# Nanobody mutations against a bacterial multidrug transporter

Target, a bacterial multidrug transporter (possibly one domain): MSEKTEKIVYISTNGGENPEKATLPFVLANAALAMDVEAVVALQGPAVTLAKGDCLKHVFAAGLPPLHELVESFLEQGGVLMVCVPCIKERQIDQADLIEGAVPMAAAKLTAEILSANATLVY

Starting nanobody, numbered sequentially along the chain: QVQLVESGGGLVQAGGSLRLSCAASGSNVIYQRGGWYRQAPGKQRELVAAIDSLDKIKYADSVKGRFTLSRDNAKNTVYLQMNSLKPEDTAVYYCNVGYRNRYWGQGTQVTVSS

Backbone model:
């Protein structure tokens, strides 16, 4: 166990129907990664639709960078994107159709991430 | 900044076994992807084994049945168990983790003597 690395978990619950709320977690998560803080974004509820296919490319919020650019940067910097499995099953989204790098998760895994984080934010 | 620590390489007689380890720090990028490539002298680097975010594992045909890839998410570590080693397995083995093959280890030498 090396030095304790600080970690923030961002729980996102809004999909493309709310572009600003879909985008803000990734704005903050990218800032955290630039500060060498671990960042996990967990998609739940409607937000899981963002991880299907090309949906990210169609989300734009005024005054913020395009969501797909933020997610690409987030993943490239070692950010961890988690996607709620029950939420995608309810929406008939196959795990195979999730964007590259998305990690399936359920309540137990998310709980473990929250318990190990320095902060958790819900959007 | 992601750091990778590889271990477990060395010299072994044909038919023997080795276990390679790759521990990541600074982020849990092995959740996204973890695996091993190898490069023998005069050859191109080739995939040995990889596990994706959906726990799907791919092996090179030349190692199927002899090598086993595993991932320990709690330890942020990827393992390659190499059994029934052959001289043609001699190579430098590189840990590779993260989104789109982003992070590479320094490599560890595996030498299988006949």
């Amino acid at each position: 166990m090396s030095e304790k690395t600080e970690k923030i978990v961002y729980i996102s619950t809004n999909g493309g129907e709310n572009p600003e709320k879909a985008t803000l977690p990734f704005v903050l998560a990218n800032a955290a990664l630039a500060m060498d803080v671990e960042a996990v974004v967990a998609l739940q509820g409607p937000a899981v639709t963002l991880a299907k296919g090309d949906c990210l490319k169609h989300v734009f919020a005024a005054g913020l960078p395009p969501l797909h650019e933020l997610v690409e940067s987030f993943l490239e910097q070692g950010g961890v994107l988690m996607v709620c499995v029950p939420c995608i099953k309810e929406r008939q989204i196959d795990q195979a159709d999730l964007i590259e790098g998305a990690v399936p998760m359920a309540a137990a895994k998310l709980t473990a991430e929250i318990l190990s984080a320095n902060a958790t934010l819900v959007y | 900044q992601v750091q990778l620590v590889e271990s477990g390489g060395g010299l072994v007689q044909a038919g023997g076994s080795l276990r390679l380890s790759c521990a990541a720090s600074g982020s849990n990028v092995i959740y996204q992807r973890g695996g091993w490539y190898r490069q023998a002298p005069g050859k191109q680097r080739e995939l040995v084994a990889a596990i994706d975010s959906l726990d799907k594992i791919k092996y090179a045909d030349s190692v199927k049945g002899r090598f086993t890839l595993s991932r320990d998410n709690a330890k942020n570590t990827v393992y390659l168990q190499m059994n029934s080693l052959k001289p043609e397995d001699t190579a430098v083995y590189y840990c590779n983790v993260g989104y789109r093959n982003r992070y590479w280890g320094q490599g560890t030498q595996v030498t299988v003597s006949s």

All structures and outcomes below reflect computed predictions of the interface, not laboratory measurements.

## Round 1: S53→I and Y103→T

With S53→I in CDR2 and Y103→T in CDR3, binding would probably be severely compromised. Nanobody S53 had hydrogen-bonded to the backbone of target A102, and Y103 to that of target E76. Isoleucine has no hydroxyl and threonine has a short reach, but the variant could not be placed reliably, so the cause was unresolved. The starting design remained the reference.

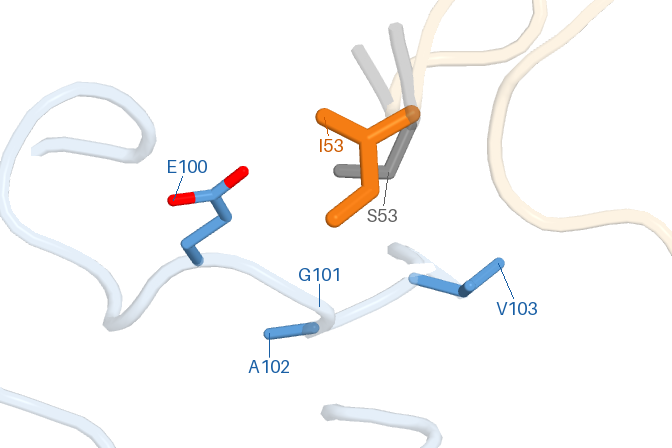
S53→I near target E100, G101, A102 and V103, with the old side chain gray, the new one orange and target residues blue. In every panel, a dashed line is a polar contact in that particular model; only those that persist from model to model count as bonds in the text.

## Round 2: V29→N and Y99→N

The V29→N, Y99→N variant was expected to bind far more weakly than the reference and was dropped. V29 in CDR1 had rested against target G78, while Y99 in CDR3 had hydrogen-bonded to target E72 and covered L75, E76, E100 and G101. Small, polar asparagines plausibly could not replace that packing, although no dependable binding pose emerged.

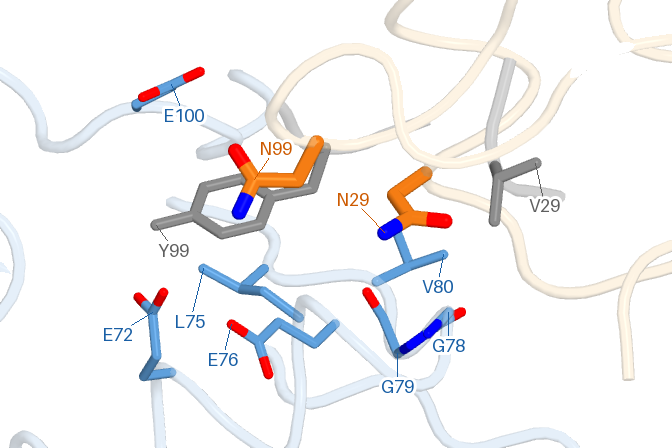
Y99→N and V29→N laid onto the earlier design's pose, near target E72, L75, E76 and G78.

## Round 3: Y31→Q

Y31→Q in CDR1 was predicted to enhance affinity and became the reference. The tyrosine had touched target M82 and V103 and hydrogen-bonded to E113. Glutamine kept the V103 contact and bonded to target K109 instead. A slimmer, flexible side chain may have fitted this site more easily.

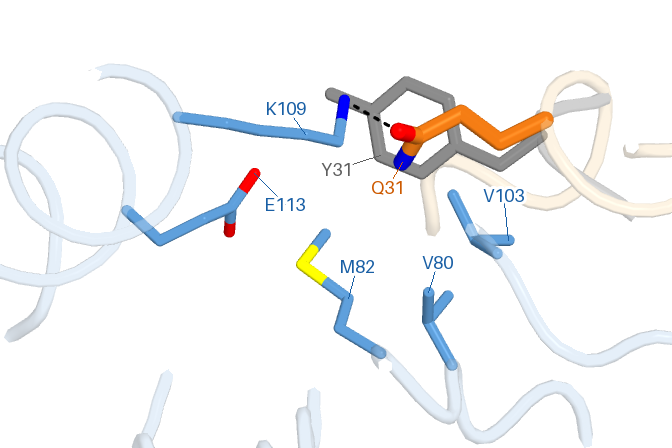
Y31→Q near target M82, V103, K109 and E113.

## Round 4: Q31→L and Y103→T

If Q31→L and Y103→T were combined, binding would probably be badly impaired, and neither was retained. No reliable pose was found. Leucine could not reproduce Q31's hydrogen bond to target K109, and threonine was probably too short to reach the target backbone at Q77 and G78, as Y103 had. Y103→T, shared with round 1, was suspect but had not been tested alone.

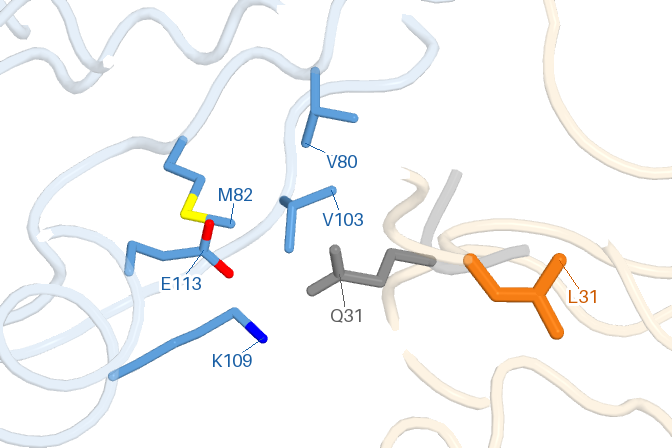
Q31→L laid onto the earlier design's pose, near target V80, V103 and K109.

## Round 5: G26→A and S53→R

With G26→A in CDR1 and S53→R, predicted binding fell far below the reference, which was kept. G26 had grazed target E38, whereas alanine made no consistent contact. R53 bonded to the target backbone at L98, E100 and A102 but gave up serine's contact with V103. Nanobody N28 and Y99 gained some packing, while S27 and Y103 lost their bonds to target G78. The long arginine or the loss of glycine's flexibility may have shifted the loops.

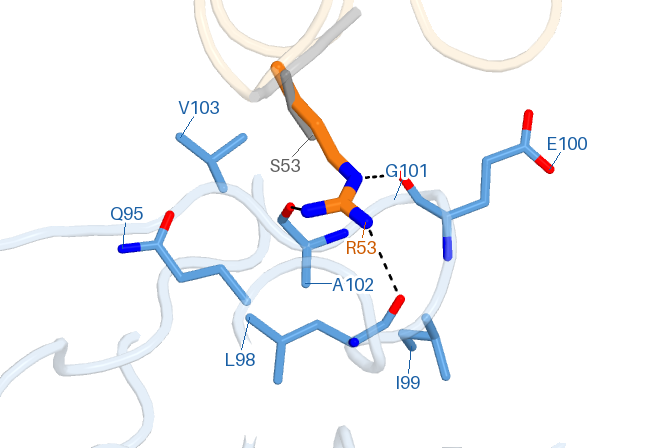
S53→R near target L98, E100, A102 and V103.

## Round 6: V29→A and Y103→W

V29→A with Y103→W was classed as enhancing predicted affinity, and both were carried forward. Alanine only brushed target G78, while tryptophan lay against Q77 and G78 in place of tyrosine's backbone hydrogen bonds. Glycine leaves the backbone exposed, which may suit a broad ring. Nanobody N28 gained a bond to target E38, and Q32 gained a bond to the L75 backbone and contact with G78, although Q31 left target V103. Neither mutation could be credited alone.

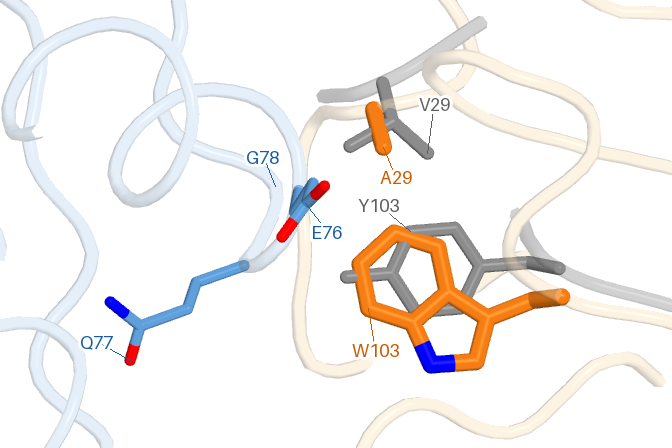
Y103→W and V29→A near target E76, Q77 and G78.

## Round 7: N28→R and Q31→L

With N28→R and Q31→L in CDR1, binding would probably improve, and this variant became the reference. N28 had hydrogen-bonded to target E38. Arginine formed salt bridges with E38 and E113, despite approaching the target's positively charged K7. L31 exchanged glutamine's bond to target K109 for hydrophobic contact with V80. Either change could have contributed, and leucine's acceptance here added to the suspicion of Y103→T in round 4.

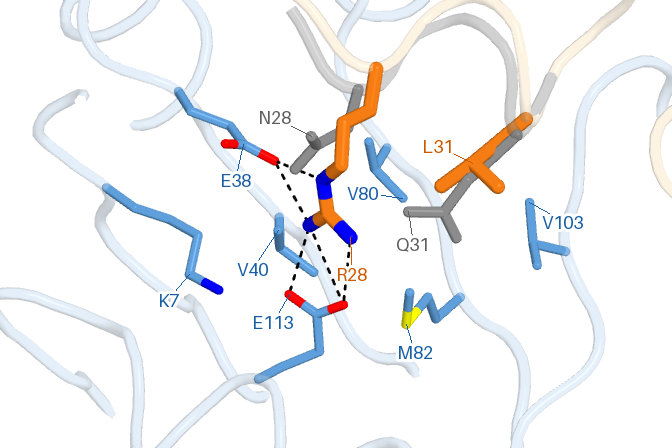
N28→R and Q31→L near target K7, E38, V80 and E113.

## Round 8: L54→A and Y99→V

The L54→A, Y99→V variant was expected to bind much more weakly than the reference and was discarded. In CDR2, alanine kept leucine's contact with target P104 but lost Q95. V99 still met target L75 and E100 but lost tyrosine's hydrogen bond to E72 and its packing against E72 and E76. New contacts from nanobody R100, including a salt bridge to target E76, apparently did not compensate for the smaller side chains.

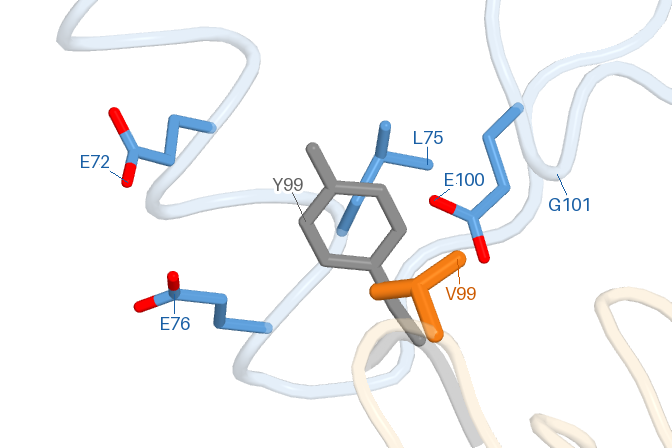
Y99→V near target E72, L75, E76 and E100.

## Round 9: A29→R and Y99→I

A29→R with Y99→I was predicted to reduce affinity sharply, leaving the reference unchanged. R29 reached further than alanine, bonding to the backbone of target E76 and Q77, but nanobody Q1 and S27 lost their bonds to target D36 and G78. Like valine, I99 retained only target L75 and E100. This again suggested a need for tyrosine's ring and hydroxyl, although Y99 was never mutated alone.

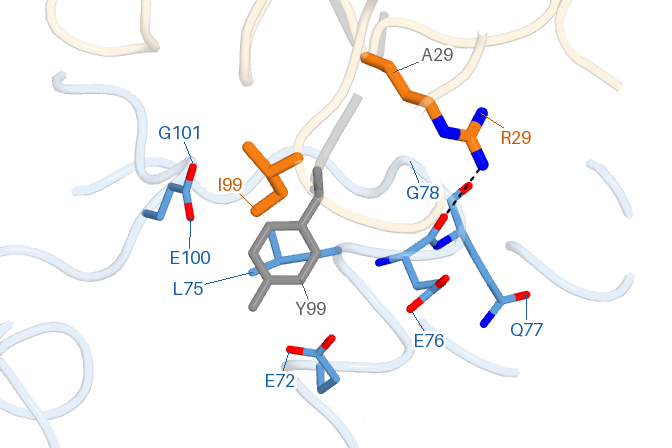
Y99→I and A29→R near target E72, L75, E76, Q77 and G78.

## Round 10: R28→G

If R28→G were made, binding would probably weaken, so arginine stayed. Glycine lost the salt bridges to target E38 and E113 and only skimmed the surface. Nanobody S27 and R102 also lost bonds to the target backbone. The single mutation suggested that arginine's attraction to the glutamates outweighed any repulsion from target K7.

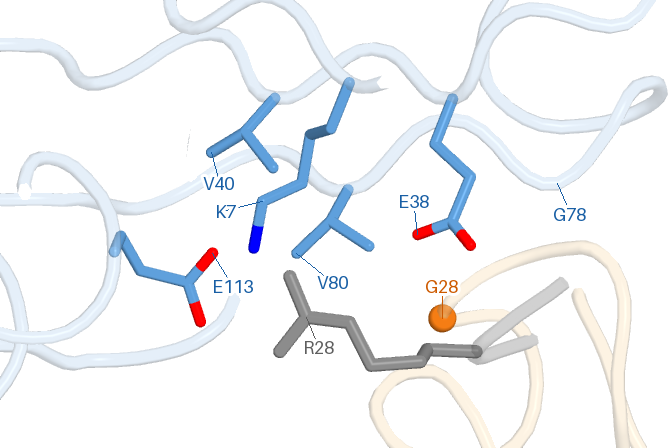
R28→G near target K7, E38 and E113.

## Round 11: Q32→L

With Q32→L in CDR1, binding was expected to decrease relative to the reference, which was retained. Glutamine had hydrogen-bonded to the backbone of target L75 and G79 and rested against G78. Leucine contacted target V80 and G101 instead, but this nonpolar packing apparently could not replace an amide paired with exposed backbone.

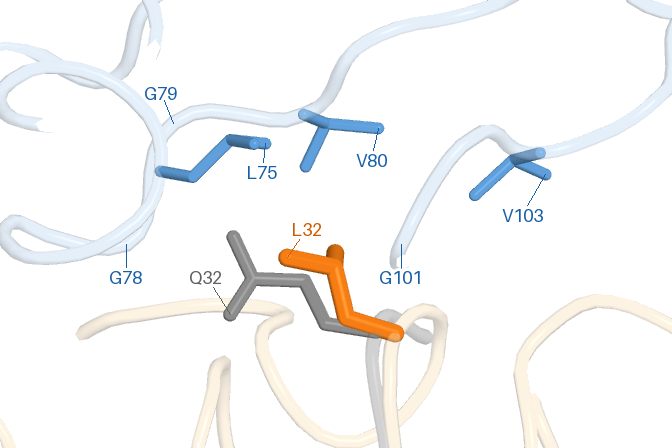
Q32→L near target L75, G79, V80 and G101.

## Round 12: Q32→N

Q32→N was classed as reducing predicted affinity and was not kept. Asparagine preserved the amide but made only glancing contact with target L75 and G79, and nanobody Q1 lost its bond to target D36. Together with round 11, this implied that the position needed both glutamine's polarity and its length.

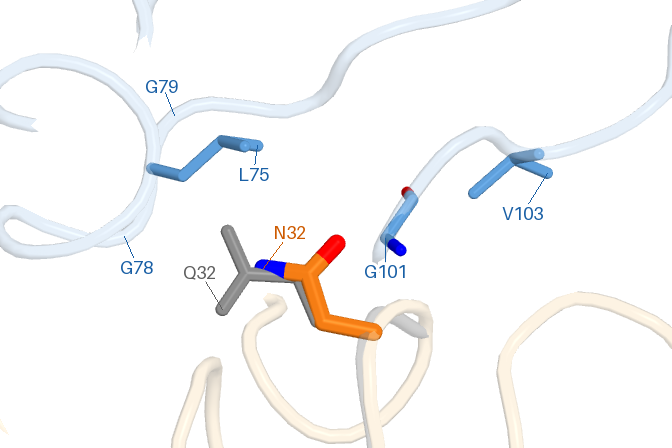
Q32→N near target L75, G78 and G79.

## Round 13: R28→Y

With R28→Y, binding would probably be heavily compromised, and the reference stood. Tyrosine lay against target E38 but could not form arginine's salt bridges. Nanobody L31 and L54 also lost contact with target V80 and Q95, respectively, suggesting that the uncharged ring disturbed the wider fit.

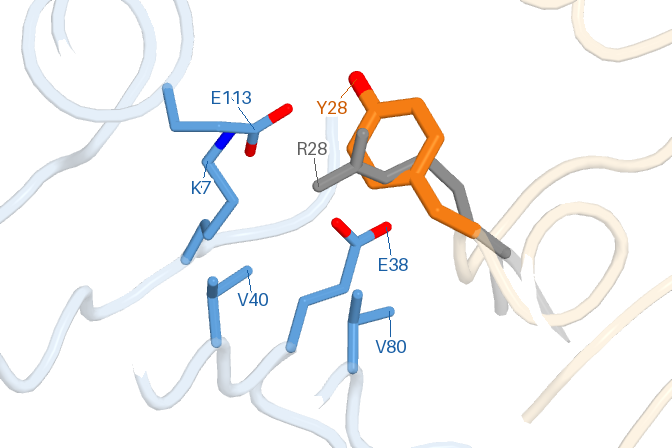
R28→Y near target E38, V80 and E113.

## Round 14: R28→T

The R28→T variant was expected to bind far more weakly than the reference and was set aside. Short, neutral threonine lost the salt bridges and only grazed target V80, from which nanobody L31 disengaged. That loss, shared with R28→Y, might explain why both fared worse than glycine.

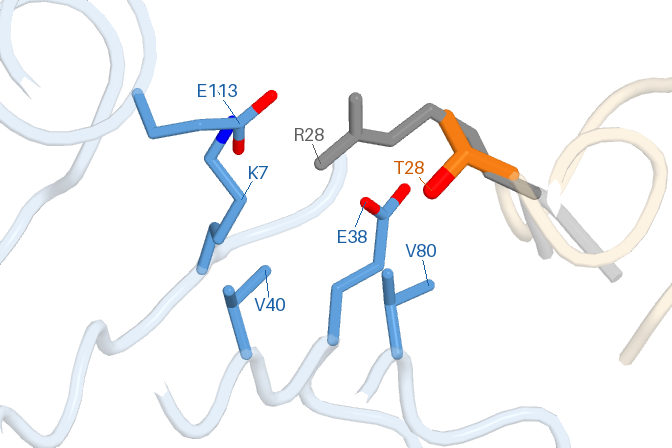
R28→T near target E38, V80 and E113.

## Round 15: S53→A and R100→K

S53→A with R100→K in CDR3 was predicted to be roughly neutral for affinity, so the reference was unchanged. A53 lost serine's bond to target A102 but stayed against G101 and V103, and K100 preserved arginine's salt bridge to target E72. Nanobody Q1 and S27 lost their hydrogen bonds at little apparent cost. Small size at 53 and positive charge at 100 appeared sufficient.

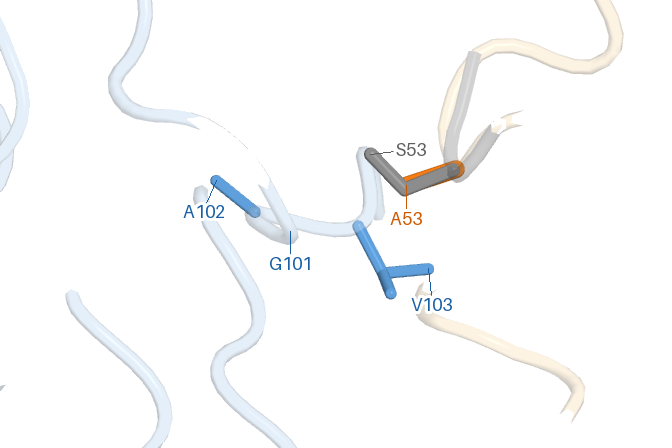
S53→A near target G101, A102 and V103.

## Round 16: R102→K

If R102→K were made in CDR3, binding would probably be about the same, and arginine was retained. Its hydrogen bond to the backbone of target E76 gave way to faint contact from lysine, suggesting that this bond contributed little.

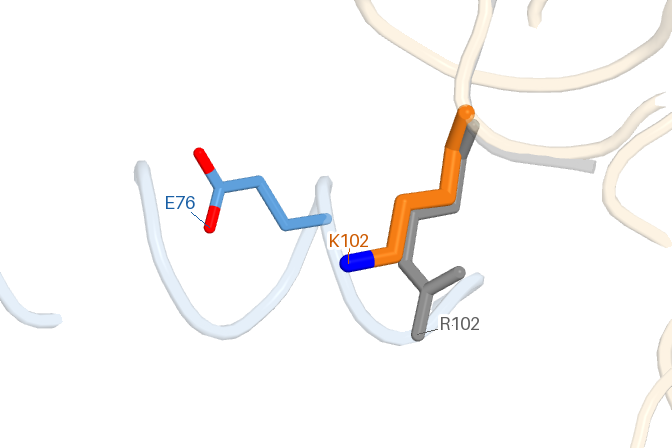
R102→K near target E76.

## Round 17: S27→T and R28→M

With S27→T and R28→M in CDR1, binding was expected to fall below the reference, and neither was adopted. T27 lost serine's bond to target G78, and nanobody Q1 lost its bond to D36. Methionine lay along target E38, V40 and V80 but formed no salt bridges. Length without charge seemed insufficient, although S27→T may have shared the cost.

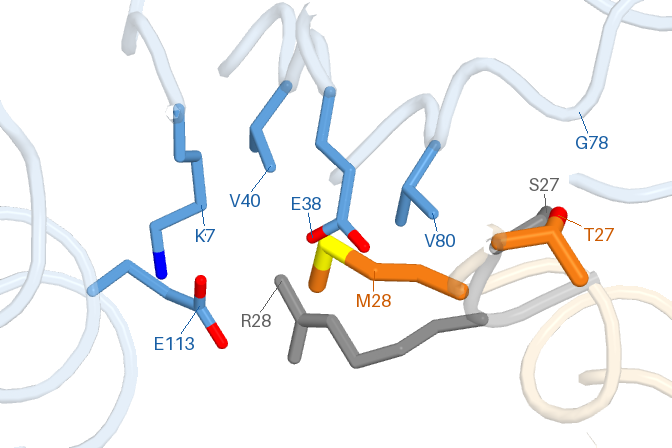
R28→M and S27→T near target E38, V40, G78 and V80.

## Round 18: L31→G

L31→G was classed as lowering predicted affinity and was rejected. Glycine lost leucine's contact with target V80 and only brushed V103, while nanobody S27 and Q32 lost interactions with target G78. Leucine therefore seemed both to cover a hydrophobic patch and to steady CDR1.

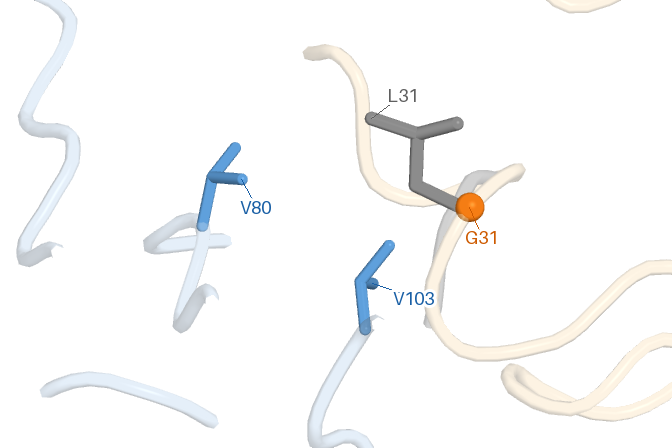
L31→G near target V80 and V103.

## What the predictions favor

The best design came from round 7 and carried N28→R, V29→A, Y31→L and Y103→W. It had a confidently modelled interface and was predicted to bind far better than the starting nanobody.

Final sequence: QVQLVESGGGLVQAGGSLRLSCAASGSRAILQRGGWYRQAPGKQRELVAAIDSLDKIKYADSVKGRFTLSRDNAKNTVYLQMNSLKPEDTAVYYCNVGYRNRWWGQGTQVTVSS

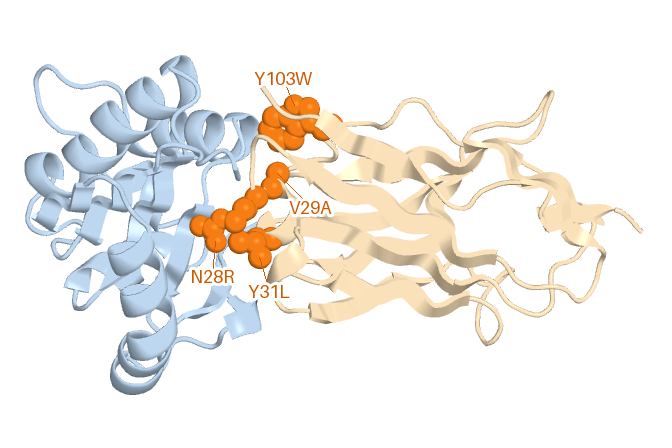
The final complex, with the target pale blue, the nanobody pale orange and side chains that differ from the start as orange spheres.

The predictions favored a binder that paired positive charge with the target's glutamates and fitted closely along its exposed backbone. In CDR1, the best-supported choices were arginine at 28 for target E38 and E113, leucine at 31 for V80, and glutamine at 32 for the L75 and G79 backbone. Evidence from paired mutations favored tyrosine at 99 for target E72, L75, E76 and E100, and tryptophan at 103 with alanine at 29 near target Q77 and G78. It also supported a small residue at 53 against target G101 and V103, leucine at 54 against Q95 and P104, and arginine or lysine at 100 for E72. Position 102 accepted either basic residue.

The predictions argued against uncharged residues at 28, glycine at 31, and a shorter or nonpolar side chain at 32. Less certainly, they disfavored larger residues at 53, non-aromatic replacements at 99 and threonine at 103.